# Shaping a minibinder against arsenate reductase ArsC

The starting design was a 91-residue helical minibinder that leaned its first two helices against the arsenate reductase ArsC from Clostridia. None of these binders was made or assayed: every structure and outcome was computed.

Target sequence: MKIGYICIGNSCRSQMAEGLTNALENTDIEVYSAGTHPTMQVNPKAVKVMEEIGLDISMYRPKKLENIPDLDIVVTMGCGVECPMKLARYRIDWQIDDPVGKDIDFFRNTRNEIKNKVLDLLKQIEEGKYA

Starting binder: RSRRRRLLRELRYRLLDIMVDFLEENPDEEIDEDIKEVFSIIGRAFFNEDALRRLAEDLRRIIAQTPADDPAHKLAQKLLDEYEKYVRELQ

Helix 1 supplied most of the interface. Its R5, R6 and R9 formed salt bridges with an acidic patch of the target, made up of E25, D28 and E126. Further along, binder L16 nestled among target L24, I53 and K115, and binder L23 rested against target E52. From helix 2, F46 and F47 covered target A23 and L55.

Each step applied one or more swaps to the parent, meaning the best design so far, and was judged against it.

## Helix 1 and the surrounding scaffold

The first step combined Y13M and M19Y in helix 1, and the modelled interface deteriorated sharply. In the parent, Y13 lay against target L119 and M19 grazed target I53. The variant could not be placed reliably, so neither swap could be singled out.

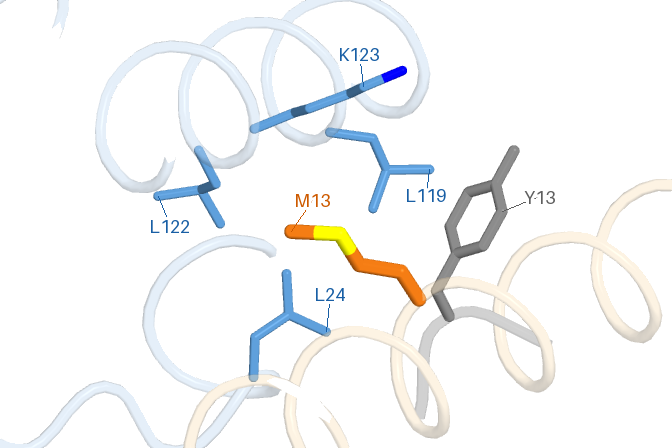
Y13M near target L24, L119, L122 and K123, with the old side chain gray, the new one orange and target residues blue. The close-ups each come from a single predicted structure, whose polar contacts are dashed; some don't hold up in repeat predictions, and the text doesn't count them.

R53A, in helix 3, left the modelled interface about level. Neither side chain had a lasting contact with the target. The hydrogen bond from binder R12 to target N26 disappeared at no evident cost, and the parent was kept.

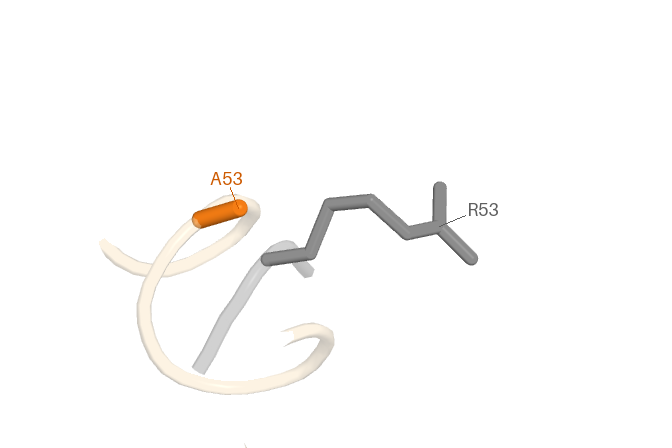
R53A, with no target residue near enough to draw.

With R12Y and E24Q together in helix 1, the modelled interface deteriorated badly. R12 had touched target L24 as well as bonding to N26, while binder E24 had hydrogen-bonded to target N112. Both swaps removed a charge, but with no trustworthy pose their effects could not be separated.

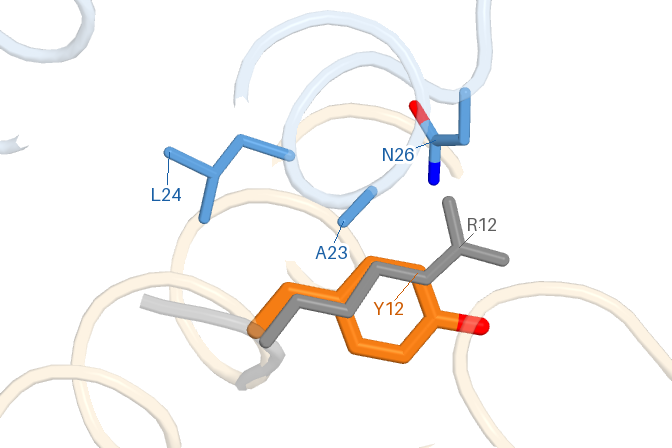
R12Y beside target A23, L24 and N26.

Trimming helix 2 with R44A made no real difference to the modelled interface, and the swap was dropped. Neither residue engaged the target steadily. Binder R12 again lost its bond to target N26, suggesting that this bond was dispensable.

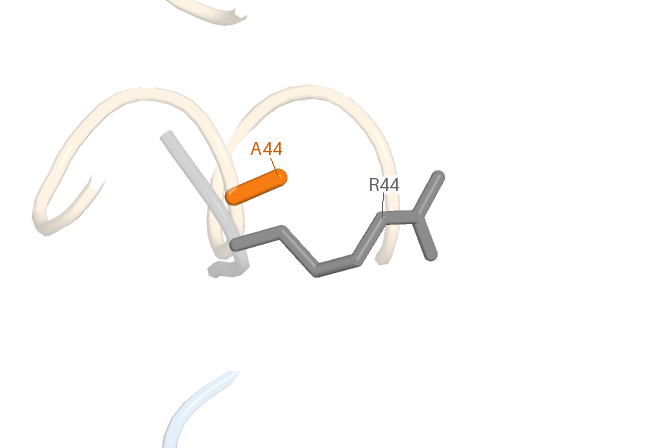
R44A, too far from the target for any of its residues to appear.

M19R alone caused a steep deterioration of the modelled interface. The methionine had only brushed target I53, yet the arginine variant found no dependable pose. A charge may be hard to accommodate beside that greasy side chain, or M19 may help hold the binder's own helices together.

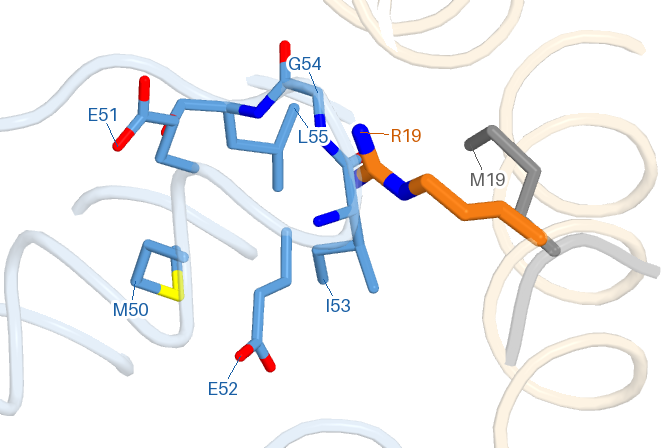
M19R laid onto the parent's pose, near target M50, E51, E52, I53, G54 and L55.

After A56G in helix 3, the modelled interface was essentially unchanged. This position had no consistent target contact before or after, although binder F39 lost touch with target E52. The parent stayed.

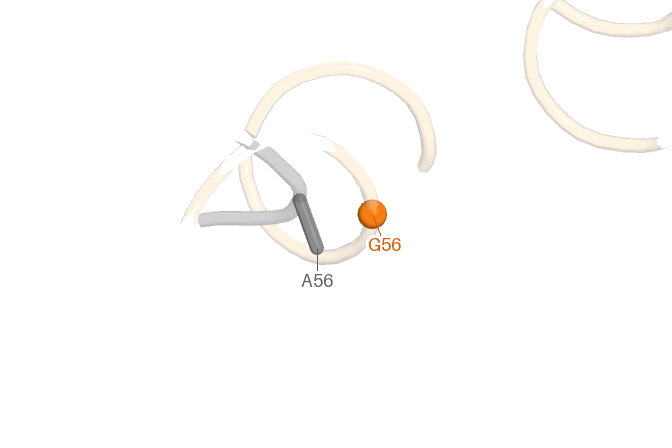
A56G, with no target residue within drawing range.

## The surface around target A23 and L24

G43N and F46M arrived together in helix 2, and the modelled interface deteriorated severely. G43 had skimmed target G54, while F46 covered target A23 and L55. The new pose was uncertain. Crowding from asparagine and loss of the flat ring were both plausible causes.

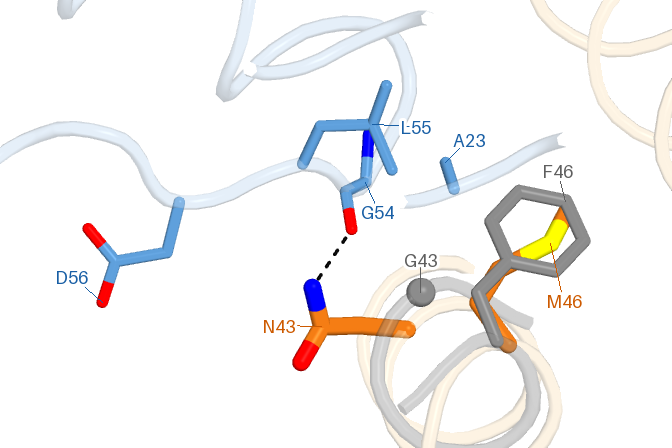
F46M and G43N near target A23, G54, L55 and D56.

Pairing R1L at the binder's tip with R12Y also made the modelled interface deteriorate. R1 had no regular target partner, whereas R12 met target L24 and N26. No pose was convincing. Both variants carrying Y12 had fared poorly, which cast suspicion on a rigid ring there without isolating it.

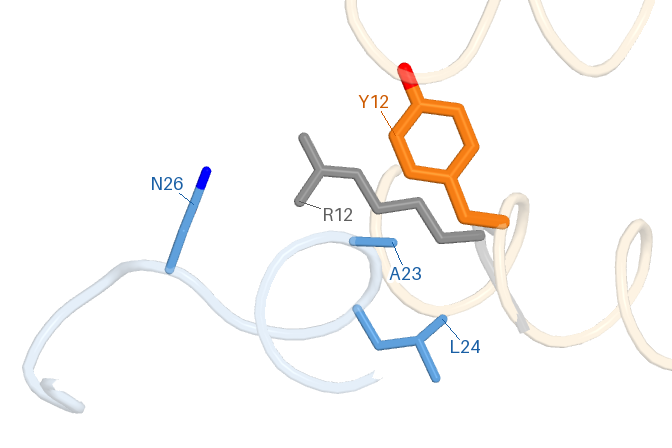
R12Y, from the pair with R1L, near target A23, L24 and N26.

The next step joined Y13M to F46L, and the modelled interface deteriorated. It replaced the binder's aromatic rings at target L119 and at target A23 and L55. Both replacements were still hydrophobic, but the variant's placement was too doubtful to show what they touched.

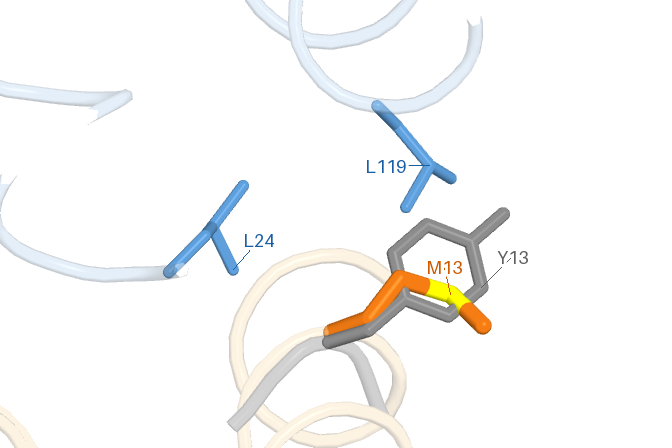
Y13M, from the pair with F46L, beside target L24 and L119.

L16E with L23F, both in helix 1, brought a large deterioration of the modelled interface and no credible pose. L16 had sat among target L24, I53 and K115, where burying a carboxylate would probably be costly. The bulkier ring replacing binder L23, next to target E52, could also have contributed.

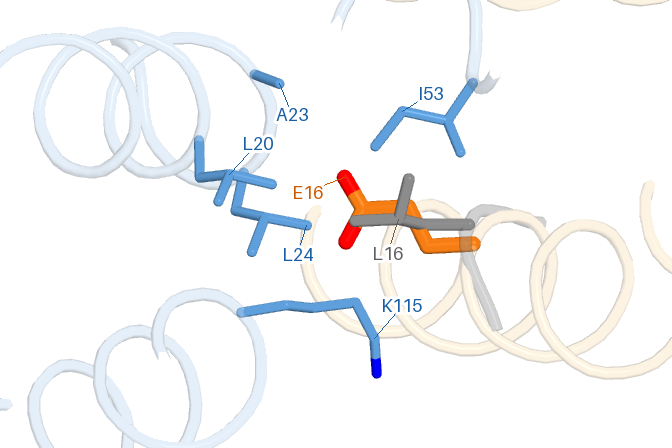
L16E overlaid on the parent's pose, among target L20, A23, L24, I53 and K115.

When R5Y was combined with F46Q, the modelled interface deteriorated drastically. Binder R5 had rested on target T27 and paired with target D28, a salt bridge that tyrosine cannot make. Glutamine, meanwhile, put a polar group where F46 had covered target A23 and L55. The binder's position was unresolved, and either change could have been responsible.

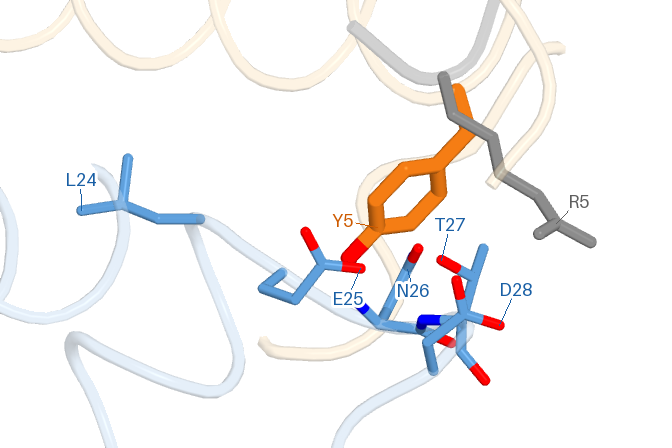
R5Y superimposed on the parent's pose, near target L24, E25, N26, T27 and D28.

R12K followed, and the modelled interface improved. Lysine kept the contact with target L24 but hydrogen-bonded to the backbone of target A23 instead of to N26. Its shorter side chain probably suited that backbone oxygen while keeping the positive charge. This variant became the parent.

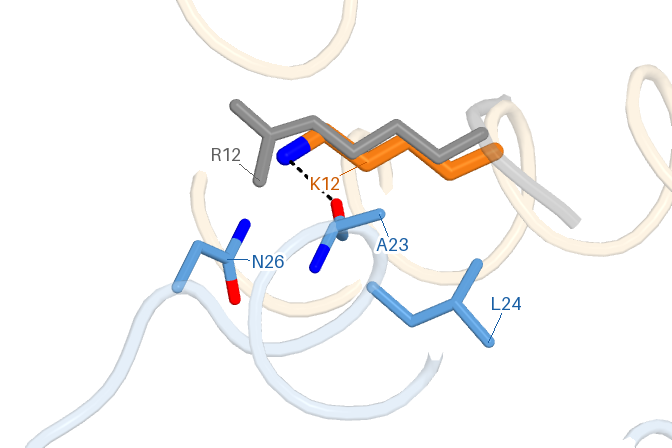
R12K beside target A23, L24 and N26.

On that parent, F46L with V87L made the modelled interface deteriorate. Leucine only just reached target A23 and L55, and position 87, in helix 4, had no stable target contact either way. Binder R9 gained target L122, but Y13 lost target L24 and L16 lost target K115. The thinner coverage at 46 was the likelier cause, though it was not isolated.

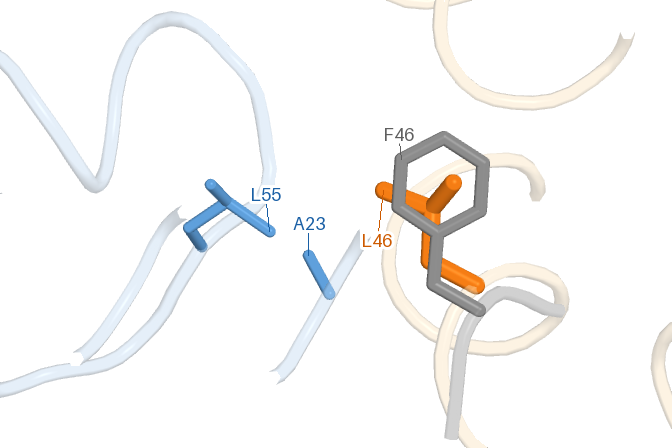
F46L facing target A23 and L55.

## The K115 side and the helix 2 edge

D17N, in helix 1, left the modelled interface much as it was. The salt bridge to target K115 became a hydrogen bond, and binder V20 lost contact with target N112. A neutral partner apparently served the lysine about equally well, but the parent was retained.

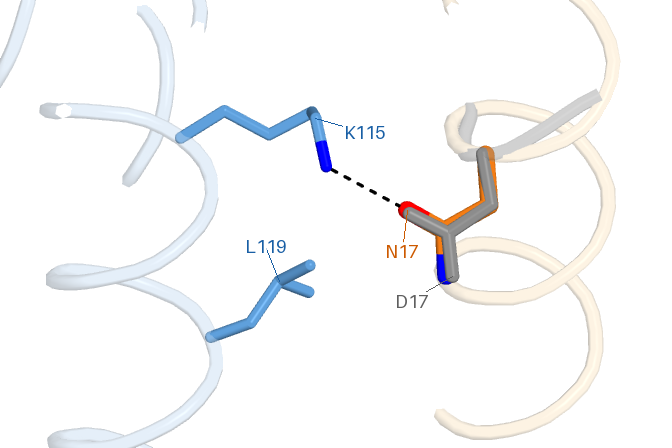
D17N near target K115 and L119.

Combining D17N with F47L improved the modelled interface, and both swaps were carried forward. N17 again hydrogen-bonded to target K115. Where F47 had spread over target N22, A23 and L55, leucine touched only A23. Binder V20, F39 and F46 also lost contacts, with target N112, E52 and L55 respectively. Since D17N alone had been neutral, the gain probably came from F47L or the pairing, though the shrinking contacts did not explain it.

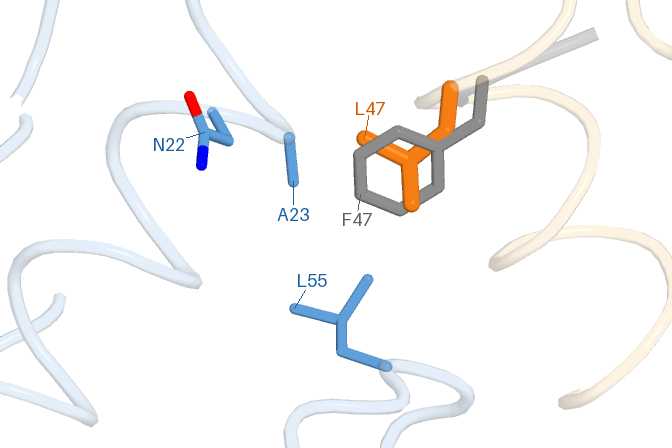
F47L near target N22, A23 and L55.

Next came Y13G and E24K in helix 1. The modelled interface improved, making this the new parent. Tyrosine had leaned on target L119, while glycine sat only loosely by target L24 and L119. Binder K24 merely brushed target N112, giving up the glutamate's hydrogen bond. Less bulk might have let the helix settle, but the contacts showed no clear reason, and neither swap was tried alone.

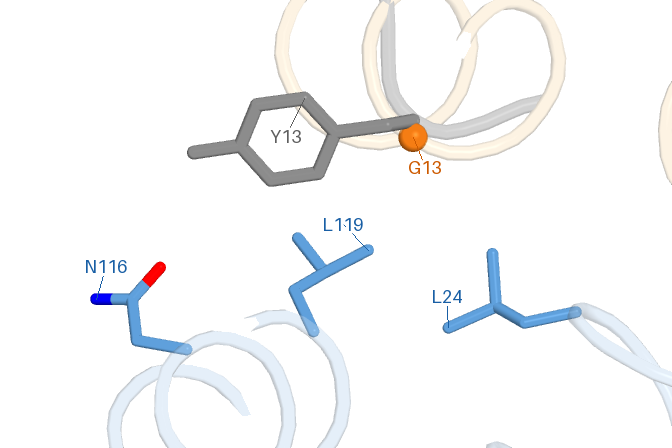
Y13G near target L24, N116 and L119.

## The leucines near target E52 and I53

With L23Y, the modelled interface deteriorated greatly. Tyrosine still lay against target E52. Binder M19 gained target I53 and F46 regained target L55, while L47 lost target A23. The larger ring may have shifted the helices, though these contacts hardly accounted for so large a drop.

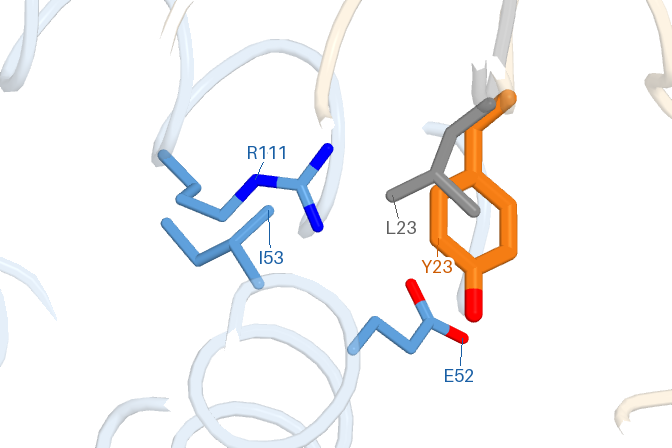
L23Y near target E52, I53 and R111.

L16I likewise led to a major deterioration of the modelled interface. Isoleucine kept target I53 and K115 but lost target L24, and binder V20 slipped off target K115. New contacts from binder S2, R9 and M19, to target E126, L119 and I53 respectively, did not compensate. Branching closer to the backbone probably fitted this hydrophobic site less well.

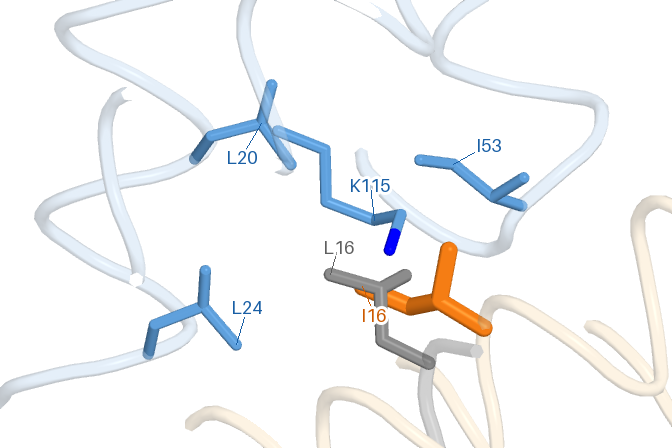
L16I among target L20, L24, I53 and K115.

## What this target wants

The best design carried R12K, Y13G, D17N, E24K and F47L. Its modelled interface was far better than the starting one, and was predicted with confidence.

Final binder: RSRRRRLLRELKGRLLNIMVDFLKENPDEEIDEDIKEVFSIIGRAFLNEDALRRLAEDLRRIIAQTPADDPAHKLAQKLLDEYEKYVRELQ

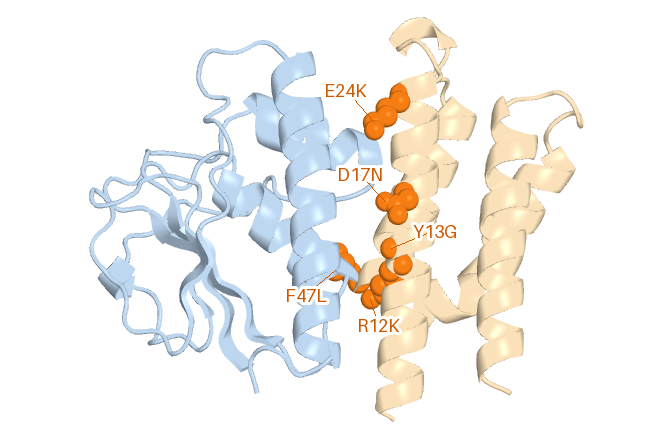
The final complex, with the target pale blue, the binder pale orange and side chains changed from the start as orange spheres.

The predictions favor a helix 1 anchored by leucine at binder position 16, among target L24, I53 and K115, with V20 also against K115 and another leucine at 23 against target E52. They prefer lysine to arginine at 12, reaching the backbone of target A23, and accept aspartate or asparagine at 17 as a partner for target K115.

Binder R5 and R9 kept salt bridges to target D28 and E126, R6 lay against E126, and the binder's own D28 paired with target R108. These charges look worth keeping, although none was changed alone.

On helix 2, the predictions favor phenylalanine at 46 and, alongside N17, leucine at 47, both over target A23. Every variant that replaced F46 fared worse, though each carried another swap. Glycine at 13 and lysine at 24 were favored as a pair.

The clearest things to avoid are isoleucine at 16, arginine at 19 and tyrosine at 23, with weaker evidence against tyrosine at 12 and glutamate at 16. Trimming positions 44, 53 or 56, away from the target, offered no predicted gain.